How does a small helical protein grip a surface where greasy side chains lie among charged ones? It has to cover the hydrocarbon while finding partners for the polar groups it takes away from water. Our target, the tRNA threonylcarbamoyladenosine biosynthesis protein TsaE from Flavobacteriaceae, poses this problem to a 76-residue minibinder.

Target: MFKYHLSEVKDIAEKLIQKVSSNVLLFDGSMGSGKTTLIKAIVKCLGSEDEVSSPTFSIVNEYQIANGQKVYHFDLYRLESLREALDFGIEDYLSSGSWCLIEWPDILKDYLDTDYDVIELNINEDQSRSLKLKFNQHNNTPNHVL

Starting binder: SSEADEAAEDEFFALLEEFLKVKDDDSERADAILERQARIARGHPRLRRIFIFQLARVGHRRPPAVVRRVLEILLQ

Computed backbone of the complex, before any changes:
Amino acid sequence: MFKYHLSEVKDIAEKLIQKVSSNVLLFDGSMGSGKTTLIKAIVKCLGSEDEVSSPTFSIVNEYQIANGQKVYHFDLYRLESLREALDFGIEDYLSSGSWCLIEWPDILKDYLDTDYDVIELNINEDQSRSLKLKFNQHNNTPNHVL
Amino acid sequence: SSEADEAAEDEFFALLEEFLKVKDDDSERADAILERQARIARGHPRLRRIFIFQLARVGHRRPPAVVRRVLEILLQ
């Protein structure tokens, strides 16, 4: 559980990356909760110099990080069903081993079942954010470092 | 794509969504869904990839013998 103002987001992204147990991260939060701001900080902490914006219309943006590795950033807001995500070919990204940072993930959750983390963002009355990290792993999931 | 391909895809995805919602105690329906999906996917390379990914993510909800039988159907 983290509480922070958006100005502190770089420090939160650094701590979060060290605590996640999966390369598939689901971002739950209302419009304006700071999901994309946090994702931008995460992508920068992972070593990308690419410009980060929400891919609301393109569905996915790809950012480059070291050693030919990539970050896939999804915005599923405009999709109405799991089928639309699968028509897009999202399973190829999810099985790639690359980072997948997913905004508006509700249509995927039951399909993914396990091996993802949820980052839940809420806006507090003082305009700070509360971040809760929820793990969702099999007993036989590969080791992860927190 | 053809009308037959579209109908097969419609059925496959409807079954996928039903499988995700099926209750643990309705094992006969759960297994019937997987067997039907395998038969549909056998003739459609893209649905085959999606089905293999589905089994990798949620196949553990069913006994290994069921998953093996379903893979045999898929590969016929």

Every structure and outcome here is a prediction, with no affinity measurement behind it. Each step alters the working design, the best one so far. Residues numbered up to 76 are the binder's, and all higher numbers belong to the target.

## Step 1: Arg46

We begin with lysine in place of Arg46, which reaches from the binder's third helix to form a salt bridge with target Asp87 and a hydrogen bond to the backbone of Leu86. Predicted affinity is essentially unchanged, so we keep the starting design. Lysine retains the bridge and loses the hydrogen bond, while binder Leu16 gains contact with Leu82. The charge may be what counts here.

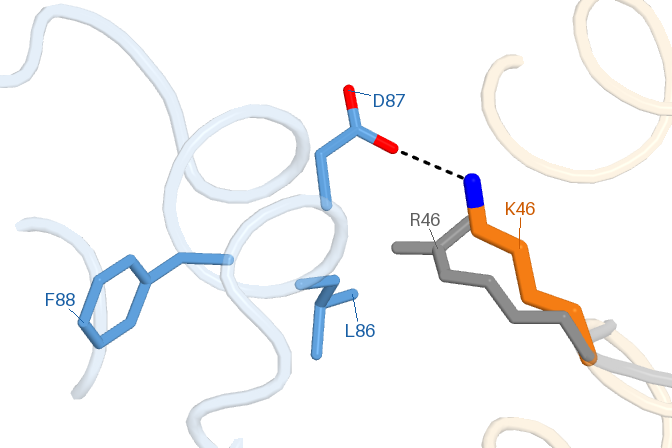
Lysine in place of Arg46 near target Leu86 and Asp87, with the old side chain gray, the new one orange and target residues blue. The close-ups each come from a single predicted structure, whose polar contacts are dashed; the discussion ignores those that don't recur across predictions.

## Step 2: Positions 39, 46, 57 and 59

Next come glutamate in place of Arg39, lysine in place of Arg46, histidine in place of Arg57 and alanine in place of Gly59. Arg46 pairs with Asp87, Arg57 rests on target Leu112 and hydrogen-bonds to its backbone and Thr114's, and the other two have no lasting contact. The variant is predicted to bind about as well, and is set aside. His57 only grazes the target loop, but binder Phe53 now reaches Leu112, perhaps compensating.

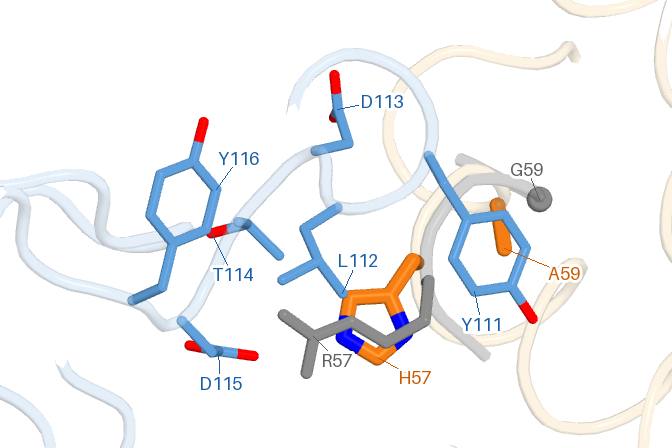
Histidine at 57 and alanine at 59 beside target residues Tyr111 through Tyr116.

## Step 3: Positions 13, 46, 54 and 57

We try tyrosine in place of Phe13, lysine in place of Arg46, leucine in place of Gln54 and glutamine in place of Arg57. Phe13, on the first helix, lies against target Arg83 and Leu86, Gln54 brushes Tyr111, and the arginines bond as before. This combination is predicted to bind worse. Tyr13 keeps its partners, Leu54 meets Tyr111 and Gln57 bonds to the loop backbone. However, the binder repositions, pulling its Leu20 off Asp110 and Tyr111, which may be the cost.

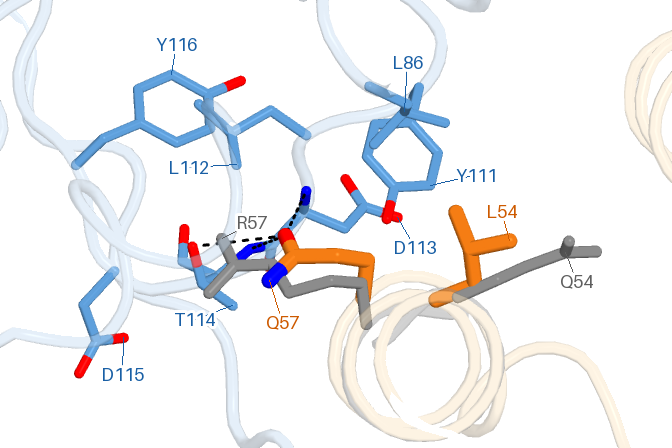
Glutamine at 57 and leucine at 54 with target Leu86 and Tyr111 through Tyr116.

## Step 4: Positions 13, 17, 46 and 60

Now we have leucine in place of Phe13, serine in place of Glu17, glutamine in place of Arg46 and arginine in place of His60. Phe13 covers Arg83 and Leu86, Glu17 skims Leu82 and Arg83, and Arg46 holds Asp87. His60, in a binder loop, hydrogen-bonds to target Asp113 and touches His138. Predicted affinity is far lower, and no reliable bound arrangement emerges. Giving up an aromatic ring and a salt bridge together may be too much.

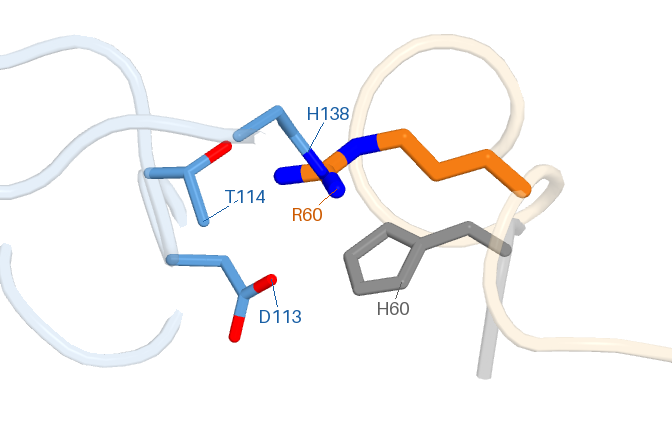
Arginine in place of His60 near target Asp113, Thr114 and His138, overlaid on the earlier design's pose.

## Step 5: Positions 16, 17, 57 and 61

Glutamine goes in place of both Leu16 and Glu17, threonine in place of Arg57 and lysine in place of Arg61. Leu16 contacts target Tyr111, Glu17 is marginal, Arg57 grips the loop backbone and Arg61 forms a salt bridge with Asp113. The set is predicted to destabilize the complex severely, leaving its geometry uncertain. Plausibly, Gln16 is too polar for its neighbor and Thr57 too short to reach the loop.

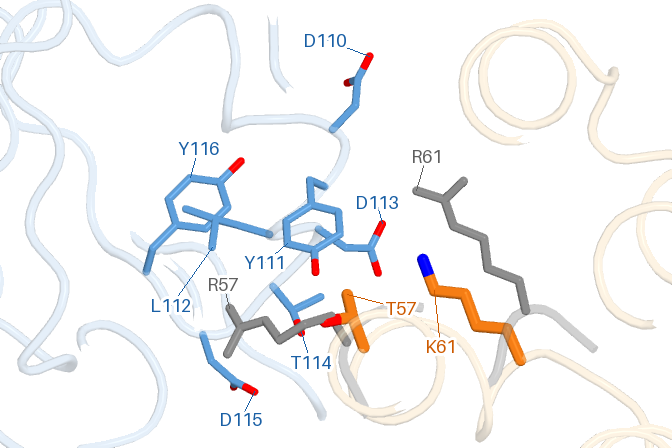
Threonine at 57 and lysine at 61 by target Asp110 through Tyr116, overlaid on the earlier design's pose.

## Step 6: Arg61

Take one of those changes alone: lysine in place of Arg61, the loop residue paired with target Asp113. The variant is predicted to bind worse. Lysine still makes the salt bridge, so the contacts don't explain the loss. Arginine's broad guanidinium group may simply hold a carboxylate better.

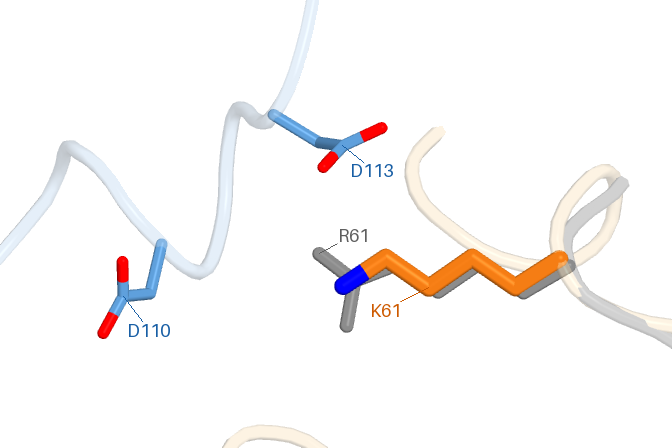
Lysine in place of Arg61 near target Asp110 and Asp113.

## Step 7: Arg57

Here is glutamine in place of Arg57, which bonds to the backbone of target Leu112 and Thr114. Predicted affinity is higher, and this becomes the working design. Gln57 still touches Leu112 but bonds to the backbone of Asp113 and Thr114. Binder Ile50, Phe53 and His60 gain contacts with Glu91, Leu112 and Asp113 respectively, while Leu20 leaves Asp110 and Val58 leaves Asp113. An amide both donates and accepts hydrogen bonds, which probably suits exposed backbone, and its smaller size may let the helix settle closer.

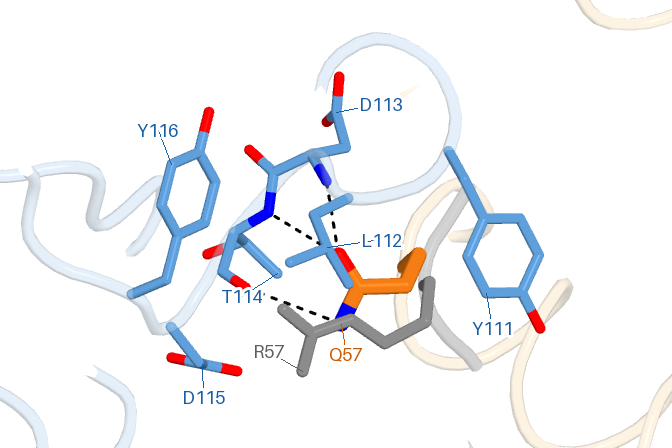
Glutamine in place of Arg57 beside target Tyr111 through Tyr116.

## Step 8: Positions 3, 35, 46 and 63

We put proline in place of Glu3, isoleucine in place of Glu35, lysine in place of Arg46 and aspartate in place of Pro63. Only Arg46 engages the target, now just through Asp87. Together they are predicted to stabilize the complex, and we carry all four forward. Lys46 keeps the bridge, the others stay off the interface, and binder Glu9 comes near the like-charged Asp87. None of that explains the gain, which could arise within the binder's own fold.

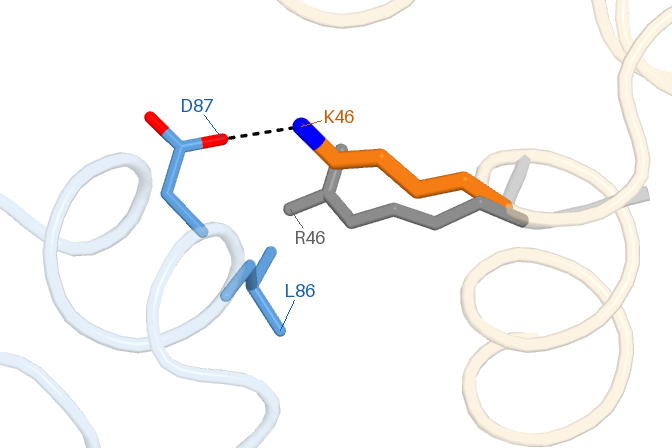
Lysine in place of Arg46 next to target Leu86 and Asp87.

## Step 9: Positions 13, 16, 49 and 53

Consider leucine in place of Phe13, tryptophan in place of Leu16, glutamine in place of Arg49 and tyrosine in place of Phe53. Phe13 covers Arg83 and Leu86, Leu16 touches Leu82 and Tyr111, and Arg49 grazes Glu91 and Asp92. Phe53, on the third helix, nestles among target Glu91, Leu94, Ser95, Tyr111 and Leu112. The design is predicted to bind much worse, with no dependable placement on the target. Reshaping three hydrophobic contacts at once probably spoils the fit.

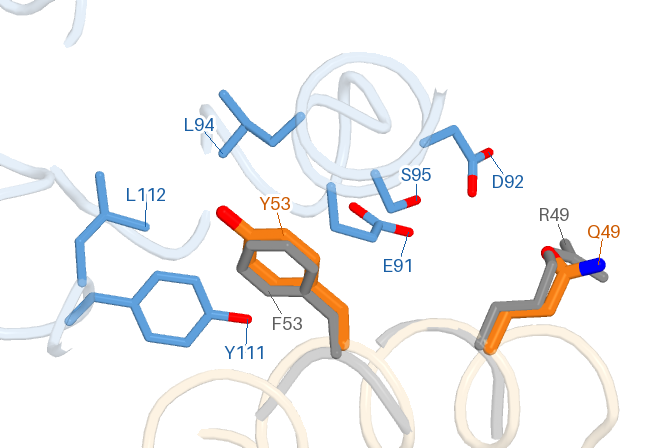
Tyrosine at 53 and glutamine at 49 near target Glu91, Asp92, Leu94 and Tyr111, overlaid on the earlier design's pose.

## Step 10: Gly59

This step puts alanine in place of Gly59, a third-helix residue with no lasting target contact. Predicted affinity holds level, and glycine stays. Alanine makes no contact either, and its greater liking for helices seems to matter little.

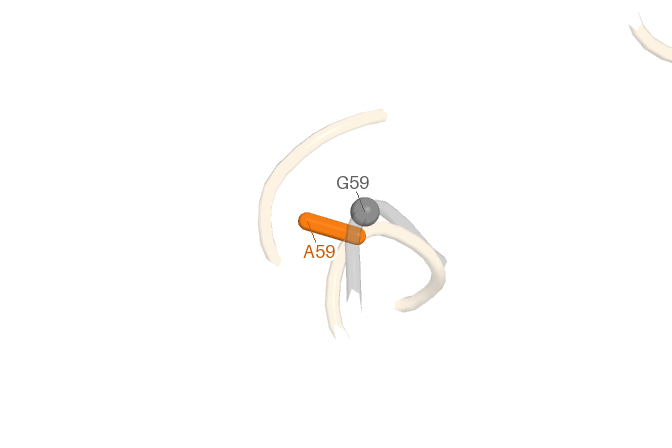
Alanine in place of Gly59, with no target residue close enough to draw.

## Step 11: Positions 16, 50, 53 and 61

We test isoleucine in place of Leu16, methionine in place of Ile50, alanine in place of Phe53 and lysine in place of Arg61. Leu16 meets Leu82 and Tyr111, Ile50 meets Leu86 and Glu91, Phe53 fills its pocket and Arg61 holds Asp113. Predicted affinity is much lower, and the binder's position is unresolved. Alanine would leave the pocket largely empty, probably compounding the lysine penalty from step 6.

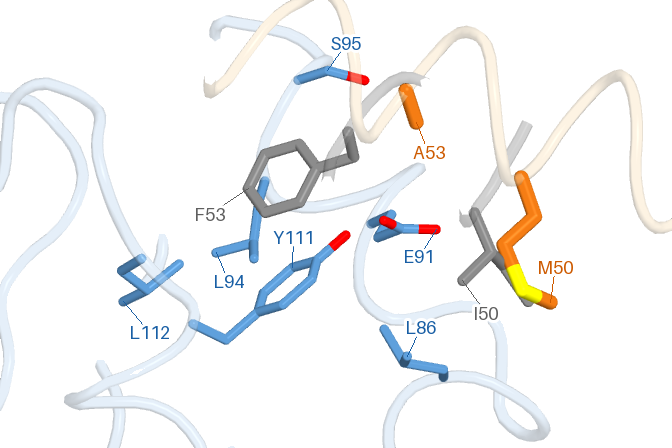
Alanine at 53 and methionine at 50 with target Leu86, Glu91, Leu94 and Tyr111.

## Step 12: Positions 36, 56, 59 and 70

Now glutamine goes in place of Arg36, serine in place of Ala56, and alanine in place of both Gly59 and Val70. Only Ala56 reaches the target, brushing Thr114. This version is predicted to bind better and becomes the working design. Ser56 lightly touches Thr114 and Leu146. Elsewhere, binder Lys23 gains a salt bridge with Asp113 and a hydrogen bond to the backbone of Asp110. The benefit may therefore be indirect, and we cannot assign it to one change.

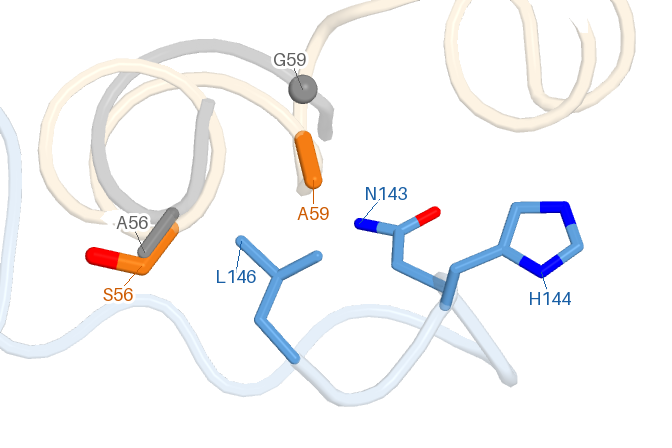
Serine at 56 and alanine at 59 near target Asn143, His144 and Leu146.

## Step 13: Positions 49, 53, 54 and 61

Next is histidine in place of Arg49, methionine in place of Phe53, and serine in place of both Gln54 and Arg61. Arg49 and Gln54 make glancing contacts, Phe53 occupies its pocket and Arg61 pairs with Asp113. These changes are predicted to destabilize the complex greatly. His49 and Ser54 gain hydrogen bonds to target Asp92 and Tyr111, but Met53 keeps only Glu91, Ser61 hardly reaches Asp113, and Lys23 loses both its bonds. The new hydrogen bonds apparently cannot repay the lost packing and charge pairs.

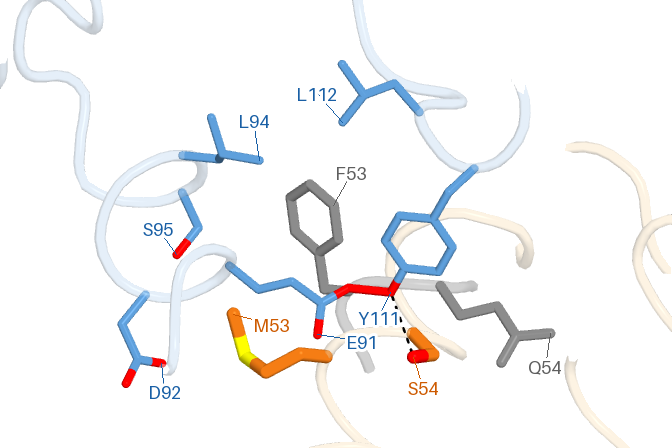
Methionine at 53 and serine at 54 near target Glu91, Leu94, Tyr111 and Leu112.

## Step 14: Positions 13, 53, 54 and 57

We introduce aspartate in place of Phe13, glutamine in place of Phe53, arginine in place of Gln54 and histidine in place of Gln57. The rings cover their hydrophobic patches, Gln54 skims Tyr111 and Gln57 bonds to the loop backbone. Binding is predicted to be far worse, with no trustworthy model of the complex. Polar groups are likely poor substitutes for rings that shield target leucines from water.

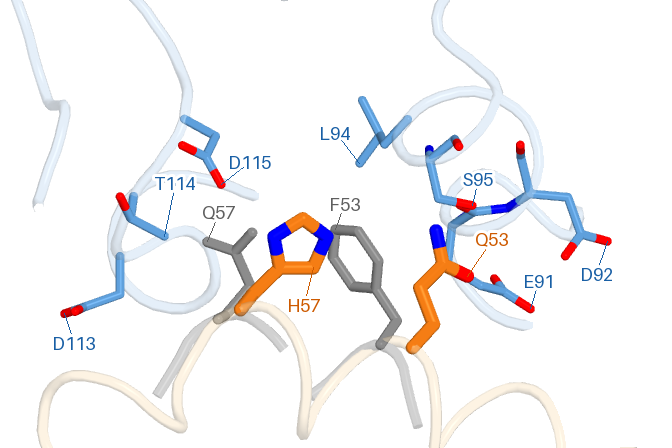
Glutamine at 53 and histidine at 57 near target Glu91, Leu94, Asp113 and Thr114, overlaid on the earlier design's pose.

## Step 15: Positions 54, 59, 60 and 68

Here we have aspartate in place of Gln54, glycine in place of Ala59, tyrosine in place of His60 and alanine in place of Arg68. Gln54 grazes Tyr111, His60 bonds to Asp113 and touches Thr114 and His138, and the others make no steady contact. Predicted affinity is about the same, so the working design stands. Asp54 hydrogen-bonds to Tyr111, and Tyr60 preserves histidine's contacts, suggesting that either polar ring can serve.

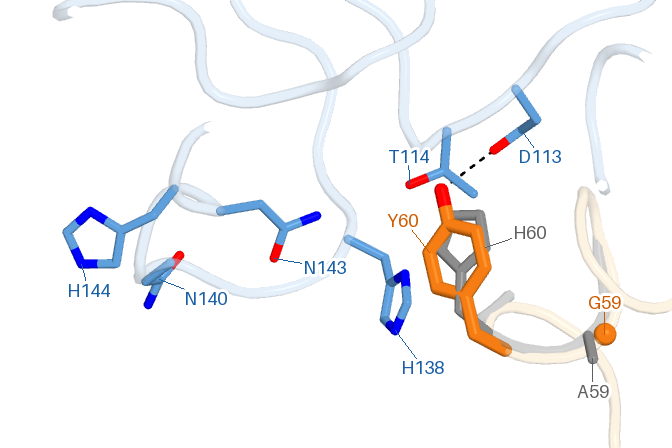
Tyrosine at 60 and glycine at 59 near target Asp113, Thr114 and His138.

## Step 16: Positions 10, 16, 54 and 60

Take glutamate in place of Asp10, tryptophan in place of Leu16, leucine in place of Gln54 and serine in place of His60. Asp10 forms a salt bridge with target Arg83, Leu16 touches Leu82 and Tyr111, Gln54 brushes Tyr111 and His60 bonds to Asp113. Predicted affinity falls sharply. The binder sits differently, with Glu10 and Trp16 making only faint contact and Leu54 and Ser60 nothing lasting. Tryptophan may be too bulky and serine too short.

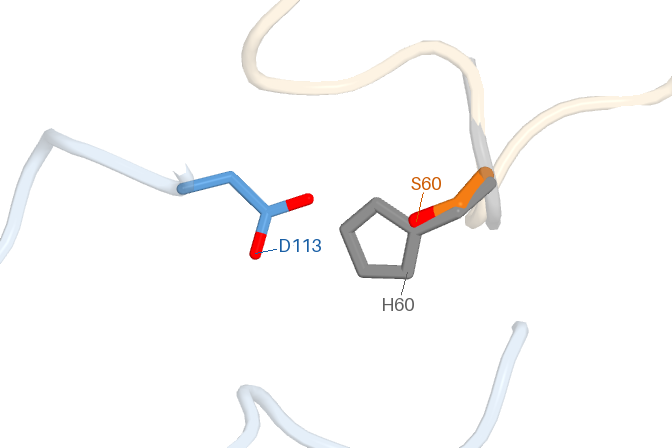
Serine in place of His60 near target Asp113, with the old binder overlaid on the new pose.

## Step 17: Ile52

We put glutamine in place of Ile52, which just reaches target Leu146 from the third helix. The change is predicted to leave the complex about as stable, and we keep isoleucine. Glutamine gives up that faint contact, which probably contributes little.

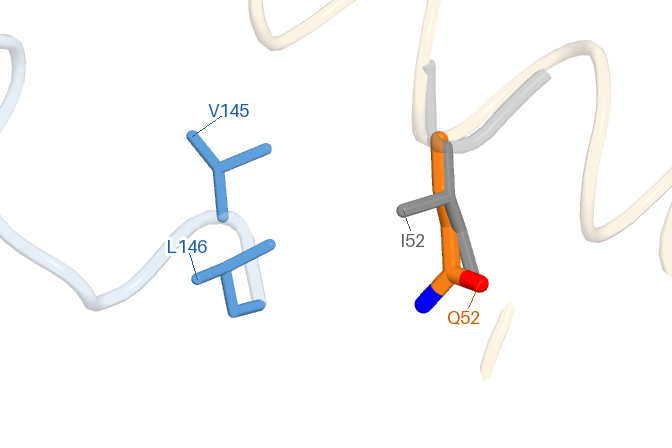
Glutamine in place of Ile52 near target Val145 and Leu146.

## Step 18: Positions 16, 53, 55 and 59

Now we try asparagine in place of Leu16, alanine in place of Phe53, glycine in place of Leu55 and isoleucine in place of Ala59. Leu16 and Phe53 flank target Tyr111, Leu55 grazes Leu146 and Ala59 has no partner. The variant is predicted to bind far worse and finds no convincing bound position. Two hydrophobic contacts are probably lost, and glycine may loosen the helix.

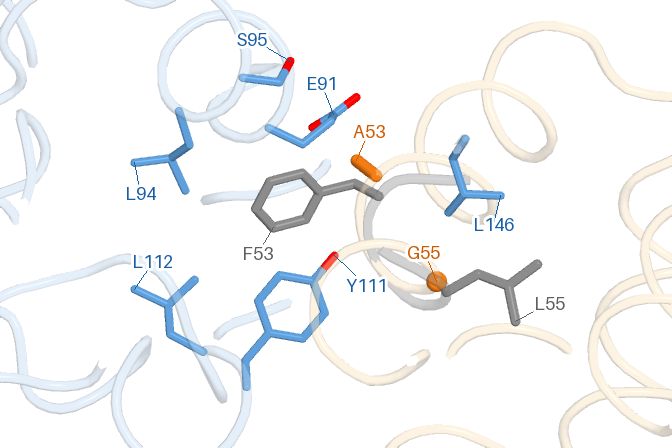
Alanine at 53 and glycine at 55 near target Leu94, Tyr111, Leu112 and Leu146, overlaid on the earlier design's pose.

## Step 19: Phe13

Consider glutamine in place of Phe13, whose ring lies against target Arg83 and Leu86. Predicted affinity is far lower. Gln13 touches Arg83 but leaves Leu86. Binder Glu9 loses its bridge to Arg83 and Lys23 its bond to Asp110, although Arg49 gains a bridge to Asp92. This lone change suggests that the ring both covers Leu86 and steadies the first helix.

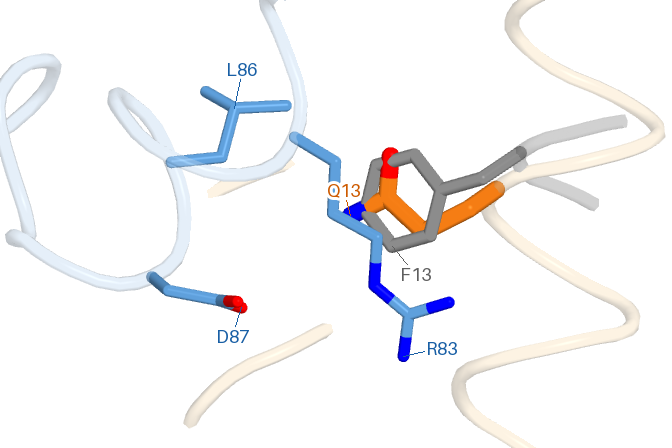
Glutamine in place of Phe13 beside target Arg83, Leu86 and Asp87.

## What the target wants

The best design comes from step 12 and carries the changes of steps 7, 8 and 12. It is predicted to bind far better than the start, with a confidently modelled interface.

Final binder: SSPADEAAEDEFFALLEEFLKVKDDDSERADAILIQQARIARGHPKLRRIFIFQLSQVAHRRDPAVVRRALEILLQ

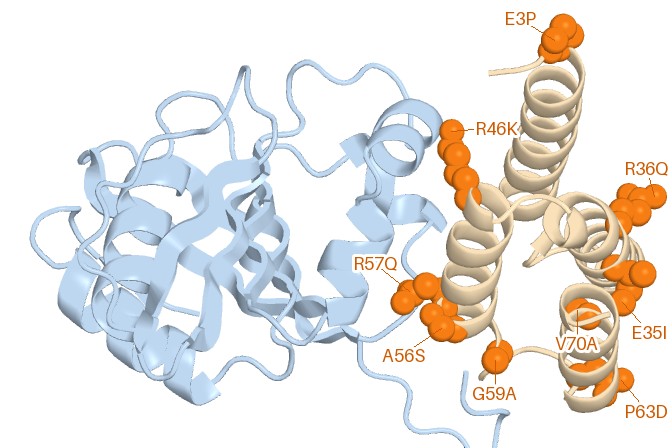
The final complex, target pale blue and binder pale orange, with side chains that differ from the start as orange spheres.

The predictions favor a hydrophobic center: binder Phe13 over target Arg83 and Leu86, and Phe53 among Leu94, Tyr111 and Leu112, supported by Leu16, Leu20 and Ile50. The evidence is most direct for Phe13, since positions 16 and 53 only ever change in company.

Around that center they favor matched polar groups. Binder Glu9 and Asp10 face Arg83, and lysine or arginine at 46 faces Asp87. Gln57 bonds to the target's loop backbone, while Lys23, a polar ring at 60 and arginine at 61 surround Asp113.

They argue against replacing either phenylalanine with something small or polar, making position 16 bulky or polar, and trading Arg61 for lysine. Positions 52 and 59 look more forgiving, and an extra hydrogen bond at the rim seems no substitute for a well-filled center.